Student: Which surface of the target, a bacterial DUF933 domain-containing protein, does this 72-residue minibinder cover?

Target: MKIGIFGIDSIQPGKANVKDDRVDALAKMFNSGKKVYIQADLITDREKIKEADGIICPALNKDDLIISDMEFVDLRLERSSDEAEKKLMARFKDHLDKVKFLSELEISAEEAKFIAGYPLLTVKPVYLAAAEEVADRDKLLPPAYAEFGYISYFTAGDKDSHAWSLKKGANAWEAAGCIHSDIQKGFIRAEVVSYTDLISAGSLSQARNNNKISLENKEYIVRDGDYIVFKCNK

Starting binder: MTEEDYKIFHRKVDEYEDIFLDFAEKMEAVTDLEEGFKLFDAFIEALGEEGELFRSILFDMFLENYYPDLFQ

In silico complex, binder last:
Amino acid sequence: MKIGIFGIDSIQPGKANVKDDRVDALAKMFNSGKKVYIQADLITDREKIKEADGIICPALNKDDLIISDMEFVDLRLERSSDEAEKKLMARFKDHLDKVKFLSELEISAEEAKFIAGYPLLTVKPVYLAAAEEVADRDKLLPPAYAEFGYISYFTAGDKDSHAWSLKKGANAWEAAGCIHSDIQKGFIRAEVVSYTDLISAGSLSQARNNNKISLENKEYIVRDGDYIVFKCNK
Amino acid sequence: MTEEDYKIFHRKVDEYEDIFLDFAEKMEAVTDLEEGFKLFDAFIEALGEEGELFRSILFDMFLENYYPDLFQ
């Protein structure tokens, strides 16, 4: 997942962990040798920020973000000879004048394709960060990750406790594909228990004894915090 | 069977043994699932057509040998 960083000079670009204490707790329960958190690719480069899946902006800098998009929209209104583009940019300008993000606008698939290469930031999900979050990456990234529509599920055993990233609404078959295409191709079922139920039970065996493990098919919609064992073809 | 055919056969056997040994050695150093699965993909690629042909069997053996508790 790629996260654009706007207006935070203290954050370096590159790979960063999304803090998740559930990984730590599962590592302790399973006596895992390693912990693997969700990793985000932080982008600060203004030319690459259009590749981001979401934008983090300090709440205090909301107007700066709006102004950045307005400058581009005004440039296109001034230079475009395409009447369809001018009409769309005028809609964008009117919305930005109200200090609102372009993501609130419904646009057609044709319009979305037309602007796909444009460096418009507010067409993306925006997380407006509080001052204390700006100062602490571990307080910043988890709520931004969730705001961008991502959830996490877990595998855990002797070797590692591992968080896996999904878009909210993804099913168990897509979750299997996060691990490996052969797990996905050989999918028989998912054995699922929530993090909360697993921790409350104290062990996987106890969760099973308490009837907290569900047997789910490919179409099961994964929930944030699901612990999953995939059963695959032999 | 010619002497050249026999030599070609033995070279293939030696190549596969080296590939299996290299894979086993690298798997000993693995610390997480992603590394293990990437090594499996590289192992299959190194085996060429035979790797793809027997992929399902090799994958089942891989899970049984290295991750018996996670995917069963």

Tutor: It covers the target's helical stretch around Ile179 to Ile183, neighbouring strands bearing Lys34, His162, Trp164 and Phe230, and the loop around Lys159. All structures and binding effects here are computed predictions, not experimental findings. Each mutant is compared with the reference, the best binder so far.

Student: What is the net effect on binding of changing binder Leu33 to Pro?

Tutor: A predicted net loss, so the reference stays. Leu33, in helix 3, rests against target Trp164 and hydrogen-bonds through its backbone to target Asp160. Proline has no backbone NH, which may explain why the mutant cannot be placed reliably.

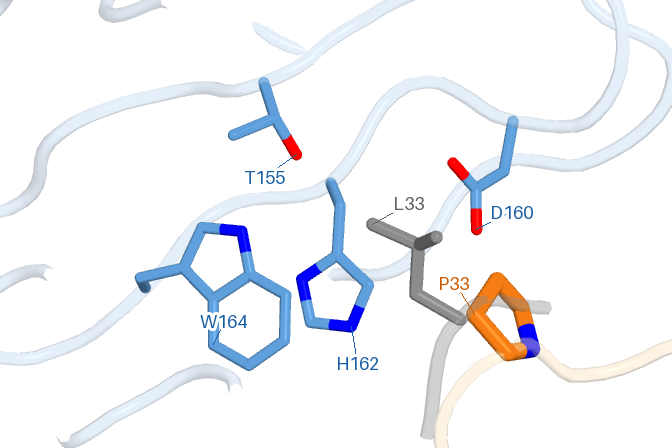
Leu33 to Pro near target Asp160 and Trp164, with the old side chain gray, the new one orange and target residues blue. Here and below, any dashes link polar atoms that lie close in one sampled model; the text counts only contacts that most of the models share.

Student: Are Lys7 to Ala, Leu33 to Ile and Glu34 to Asp together likely to harm binding?

Tutor: No, they are likely beneficial, and this becomes the reference. Ile33 keeps the backbone bond and touches target Asp160 and His162 as well as Trp164. The shorter Asp34 gives up Trp164 but hydrogen-bonds to His162. Position 7 makes no lasting contact, and no mutation can be credited alone.

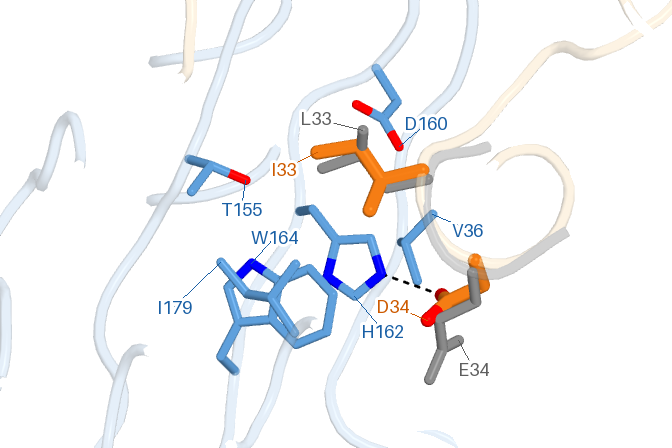
Leu33 to Ile and Glu34 to Asp beside target Asp160, His162 and Trp164.

Student: What affinity change is expected for Asp34 to Glu with Leu63 to Tyr?

Tutor: A predicted decrease, with no dependable pose. Lengthening Asp34 may spoil its bond to target His162, or tyrosine may be too bulky where helix 4's Leu63 meets target Ile183.

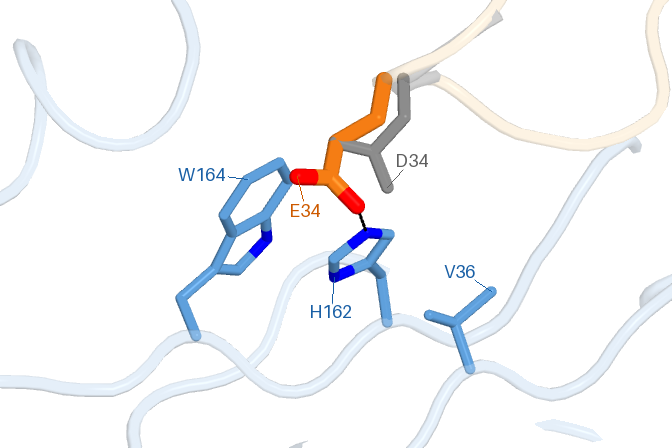
Asp34 to Glu near target His162 and Trp164.

Student: Would Leu63 to Arg, Phe71 to Tyr and Gln72 to Arg keep, gain or lose binding?

Tutor: They would likely lose a great deal, and the pose is uncertain. Leu63 and Phe71 cover target Ile183, with Phe71 also reaching Ile179 and Phe230, so a charge or hydroxyl may suit that greasy patch poorly. Arg72 could also be repelled by target Lys231 and Lys234, which Gln72 grazes.

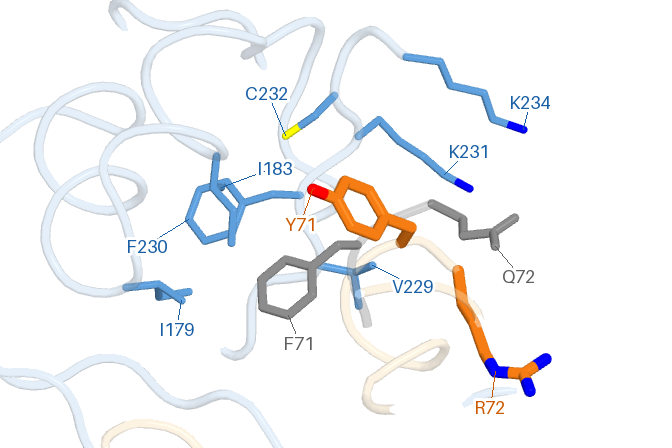
Phe71 to Tyr and Gln72 to Arg near target Ile179, Ile183, Phe230, Lys231 and Lys234.

Student: Would Phe40 to Tyr leave binding unaffected?

Tutor: No, predicted binding rises sharply, making this the reference. Phe40, in helix 3, only brushes target His180 and Asp182. Tyr40 settles against His180 and hydrogen-bonds to Asp182, so the added hydroxyl probably pays off by finding a polar partner.

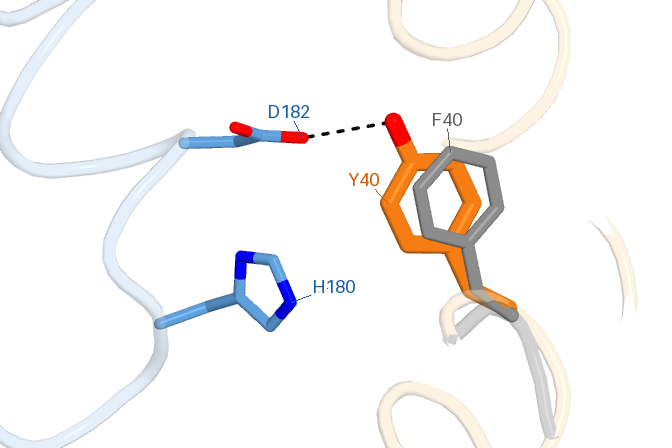
Phe40 to Tyr beside target His180 and Asp182.

Student: What is the net effect of Phe59 to Tyr, Tyr66 to Trp and Leu70 to Phe?

Tutor: A large predicted loss. Tyr59 adds a hydrogen bond to target Asp182's backbone, but position 66 loses its backbone bond to target Lys159. Residue 70 moves from target Ala156 to Ile179, Ile183 and Phe230, while Phe71 leaves both isoleucines. The new ring may be displacing a better-suited one.

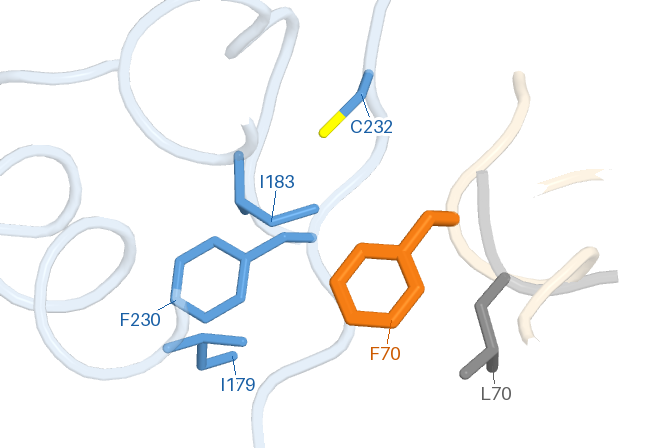
Leu70 to Phe near target Ile179, Ile183, Phe230 and Cys232, with the old binder laid onto the new pose.

Student: Are Ile33 to Lys, Phe59 to Tyr, Asp60 to Ser and Phe71 to Leu likely to be harmful?

Tutor: Yes, likely very harmful, with no trustworthy pose. Lysine brings charge beside target Trp164, tyrosine adds polarity by Ile183, and leucine shrinks the Phe71 contact. Any could contribute, while Asp60 only skims target Asn233 and Lys234.

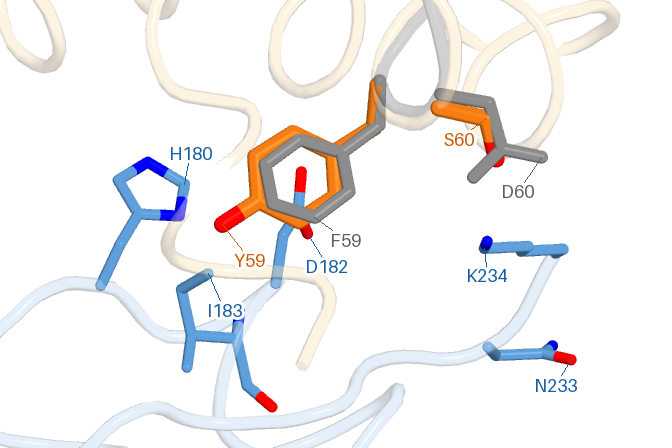
Phe59 to Tyr and Asp60 to Ser near target Asp182, Ile183, Asn233 and Lys234, with the mutant laid onto the earlier pose.

Student: How should affinity change with Ala24 to Gly, Val30 to Ala, Thr31 to Glu and Leu70 to Val?

Tutor: An increase is predicted, and all four carry forward. Glu31, in a loop, turns a glancing contact with target Lys34 into a salt bridge. Residue 70 shifts from target Ala156 to Thr155, and binder Met27 and Asp69 gain hydrogen bonds to the target's Lys159 loop. Positions 24 and 30 make little or no contact, and the credit cannot be divided.

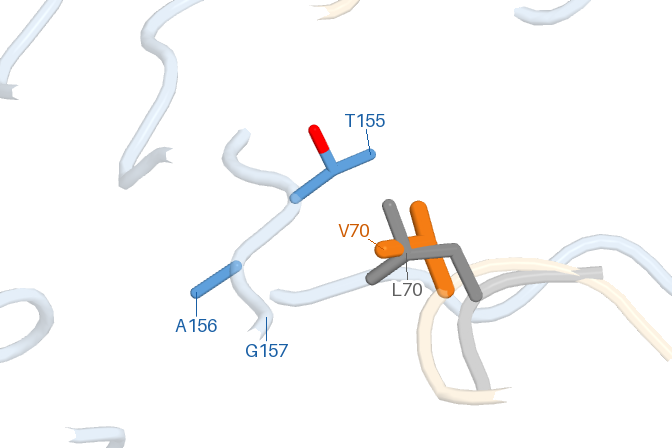
Leu70 to Val beside target Thr155, Ala156 and Gly157.

Student: Do Ile33 to His, Phe37 to Gln and Asp60 to Asn keep, gain or lose binding?

Tutor: They likely lose much of it, and no reliable pose emerges. Ile33 lies against target Trp164, and Phe37 against Ile179, His180 and Ile183, so polar replacements plausibly weaken both contacts. Asp60 is peripheral.

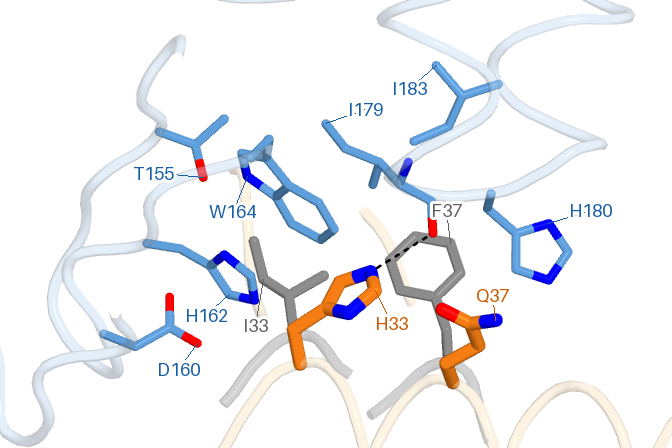
Ile33 to His and Phe37 to Gln near target Trp164, Ile179, His180 and Ile183.

Student: Is binding unaffected by Phe37 to Tyr, Arg55 to Glu, Glu64 to Tyr and Tyr66 to Ala?

Tutor: No, predicted binding drops steeply, leaving the pose unresolved. Glu55 would replace a salt bridge to target Asp182 with like charges, and Tyr37 could bury a hydroxyl against the target's isoleucines. Positions 64 and 66 have little or no contact to lose.

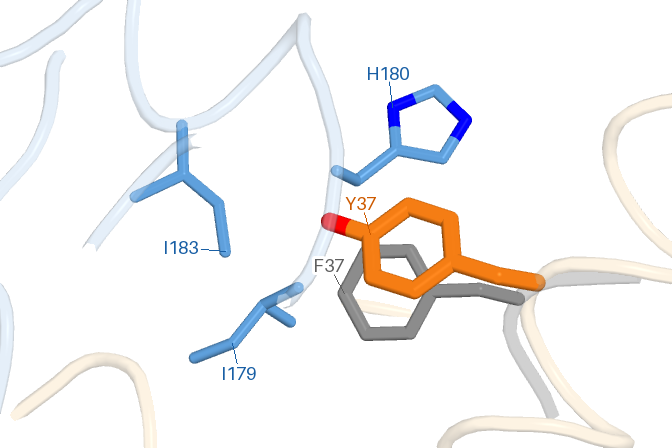
Phe37 to Tyr near target Ile179, His180 and Ile183.

Student: What is the net effect of Glu31 to Asn, Asp41 to Thr and Asp69 to Asn?

Tutor: A large predicted loss, without a credible pose. The replaced acids bond to target Lys34, His180 and the Asp158 backbone, respectively. Removing Asp69's charge might ease repulsion from Asp158, but any such benefit seems outweighed.

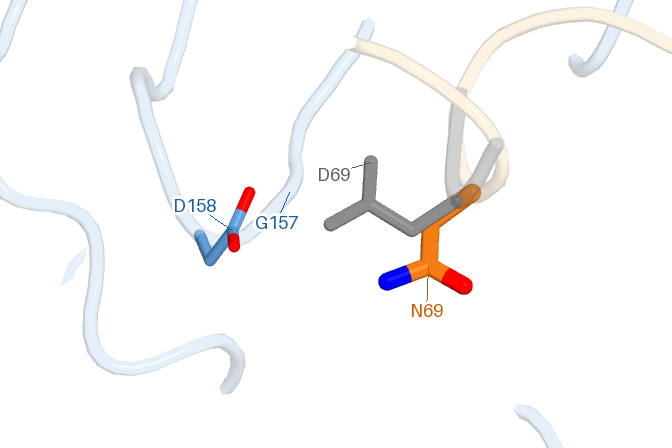
Asp69 to Asn beside target Gly157 and Asp158.

Student: Is Arg55 to Lys with Val70 to Pro likely to hurt?

Tutor: Yes, likely a great deal. Lys55 keeps the salt bridge to target Asp182, but Pro70 leaves target Thr155 and the pose shifts. Binder Leu63 loses target Ile183, and Glu31 loses target Lys34. Proline may distort the binder's tail, though its effect is not isolated.

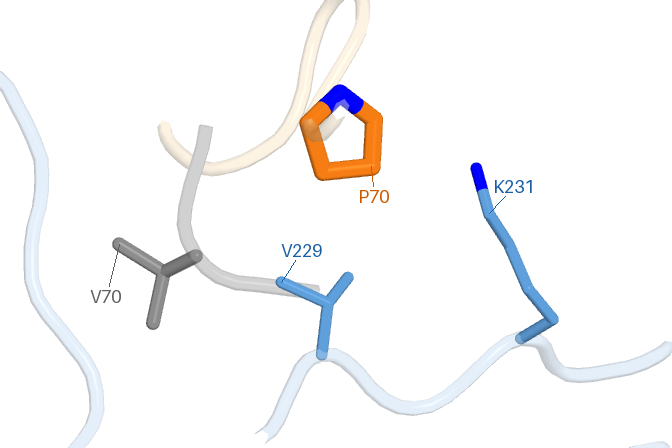
Val70 to Pro near target Val229 and Lys231, with the old binder laid onto the new pose.

Student: What affinity change is expected from Glu31 to Thr with Asp60 to Gly?

Tutor: None to speak of is predicted, so the reference stays. Thr31 gives up the salt bridge to target Lys34, and position 60 remains marginal. That bridge therefore looks dispensable, perhaps because binder Asp32 also pairs with Lys34.

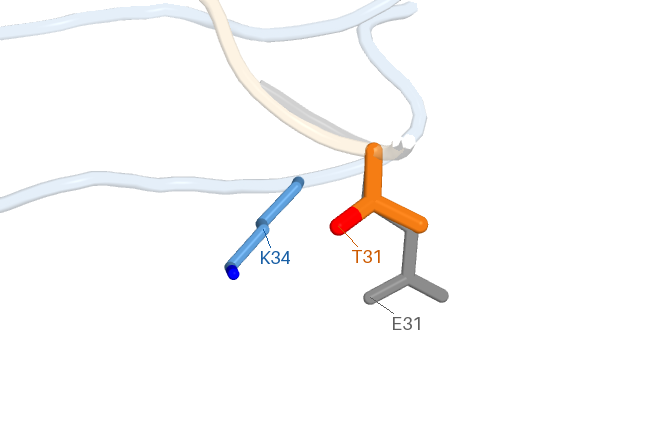
Glu31 to Thr beside target Lys34.

Student: Will Glu31 to Asp, Asp32 to Glu and Ile33 to Leu keep, gain or lose binding?

Tutor: They are likely to lose binding. Both acids still pair with target Lys34, and Leu33 keeps the contacts of Ile33. However, residue 32 stops nestling against target Asp160, binder Asp34 loses target His162, and Val70 loses target Thr155. Shape seems to matter here as well as charge.

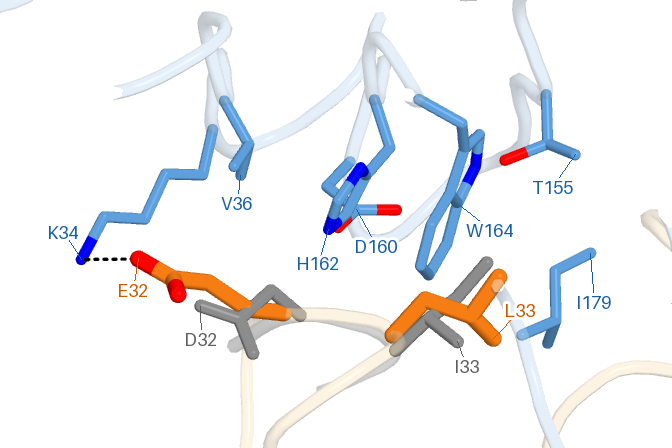
Asp32 to Glu and Ile33 to Leu near target Lys34, Asp160, His162 and Trp164.

Student: Would Phe9 to Tyr with Leu53 to Glu leave binding unchanged?

Tutor: No, predicted binding rises, and this becomes the reference. Neither position, in helices 1 and 4, steadily touches the target. Binder Asp60 gains contact with target Asn233 and Tyr67 loses target Lys159, but that hardly explains the gain.

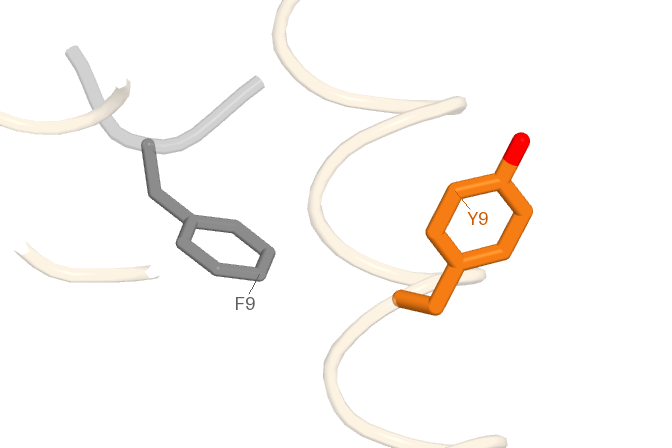
Phe9 to Tyr, with the old binder laid onto the new pose and no target residue close enough to draw.

Student: Which design is best overall?

Tutor: That latest mutant, predicted to bind far better than the start, with a confidently modelled interface.

Final binder: MTEEDYAIYHRKVDEYEDIFLDFGEKMEAAEDIDEGFKLYDAFIEALGEEGEEFRSILFDMFLENYYPDVFQ

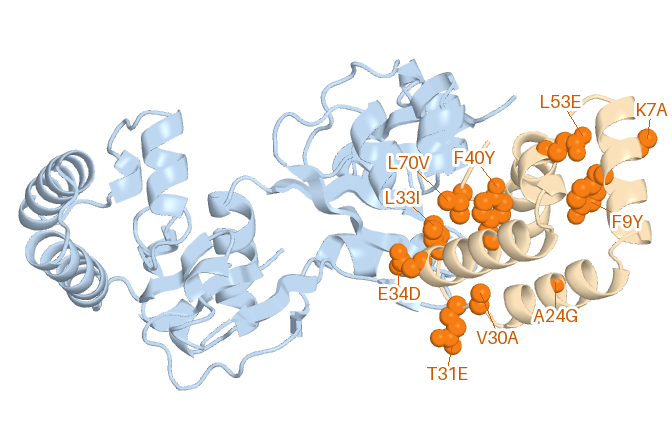
The final complex, with the target pale blue, the binder pale orange and side chains that differ from the start as orange spheres.

Student: What does this target want from a binder?

Tutor: The predictions favor nonpolar binder residues Phe37, Phe59, Leu63 and Phe71 over the target's Ile179, Ile183 and Phe230 patch, and Ile33 against target Trp164. Around them, they favor Tyr40 and a positive residue, Arg55, for target Asp182, with short acids at 32, 34 and 41 for target Lys34, His162 and His180. Tyr40 is the only gain traced to a single mutation, while positions 31 and 60 appear tolerant.

They disfavor proline at 33 and, judging only from combined mutations, polar or charged groups on the nonpolar contacts, a negative charge at 55, and proline or phenylalanine in place of a compact residue like Val70.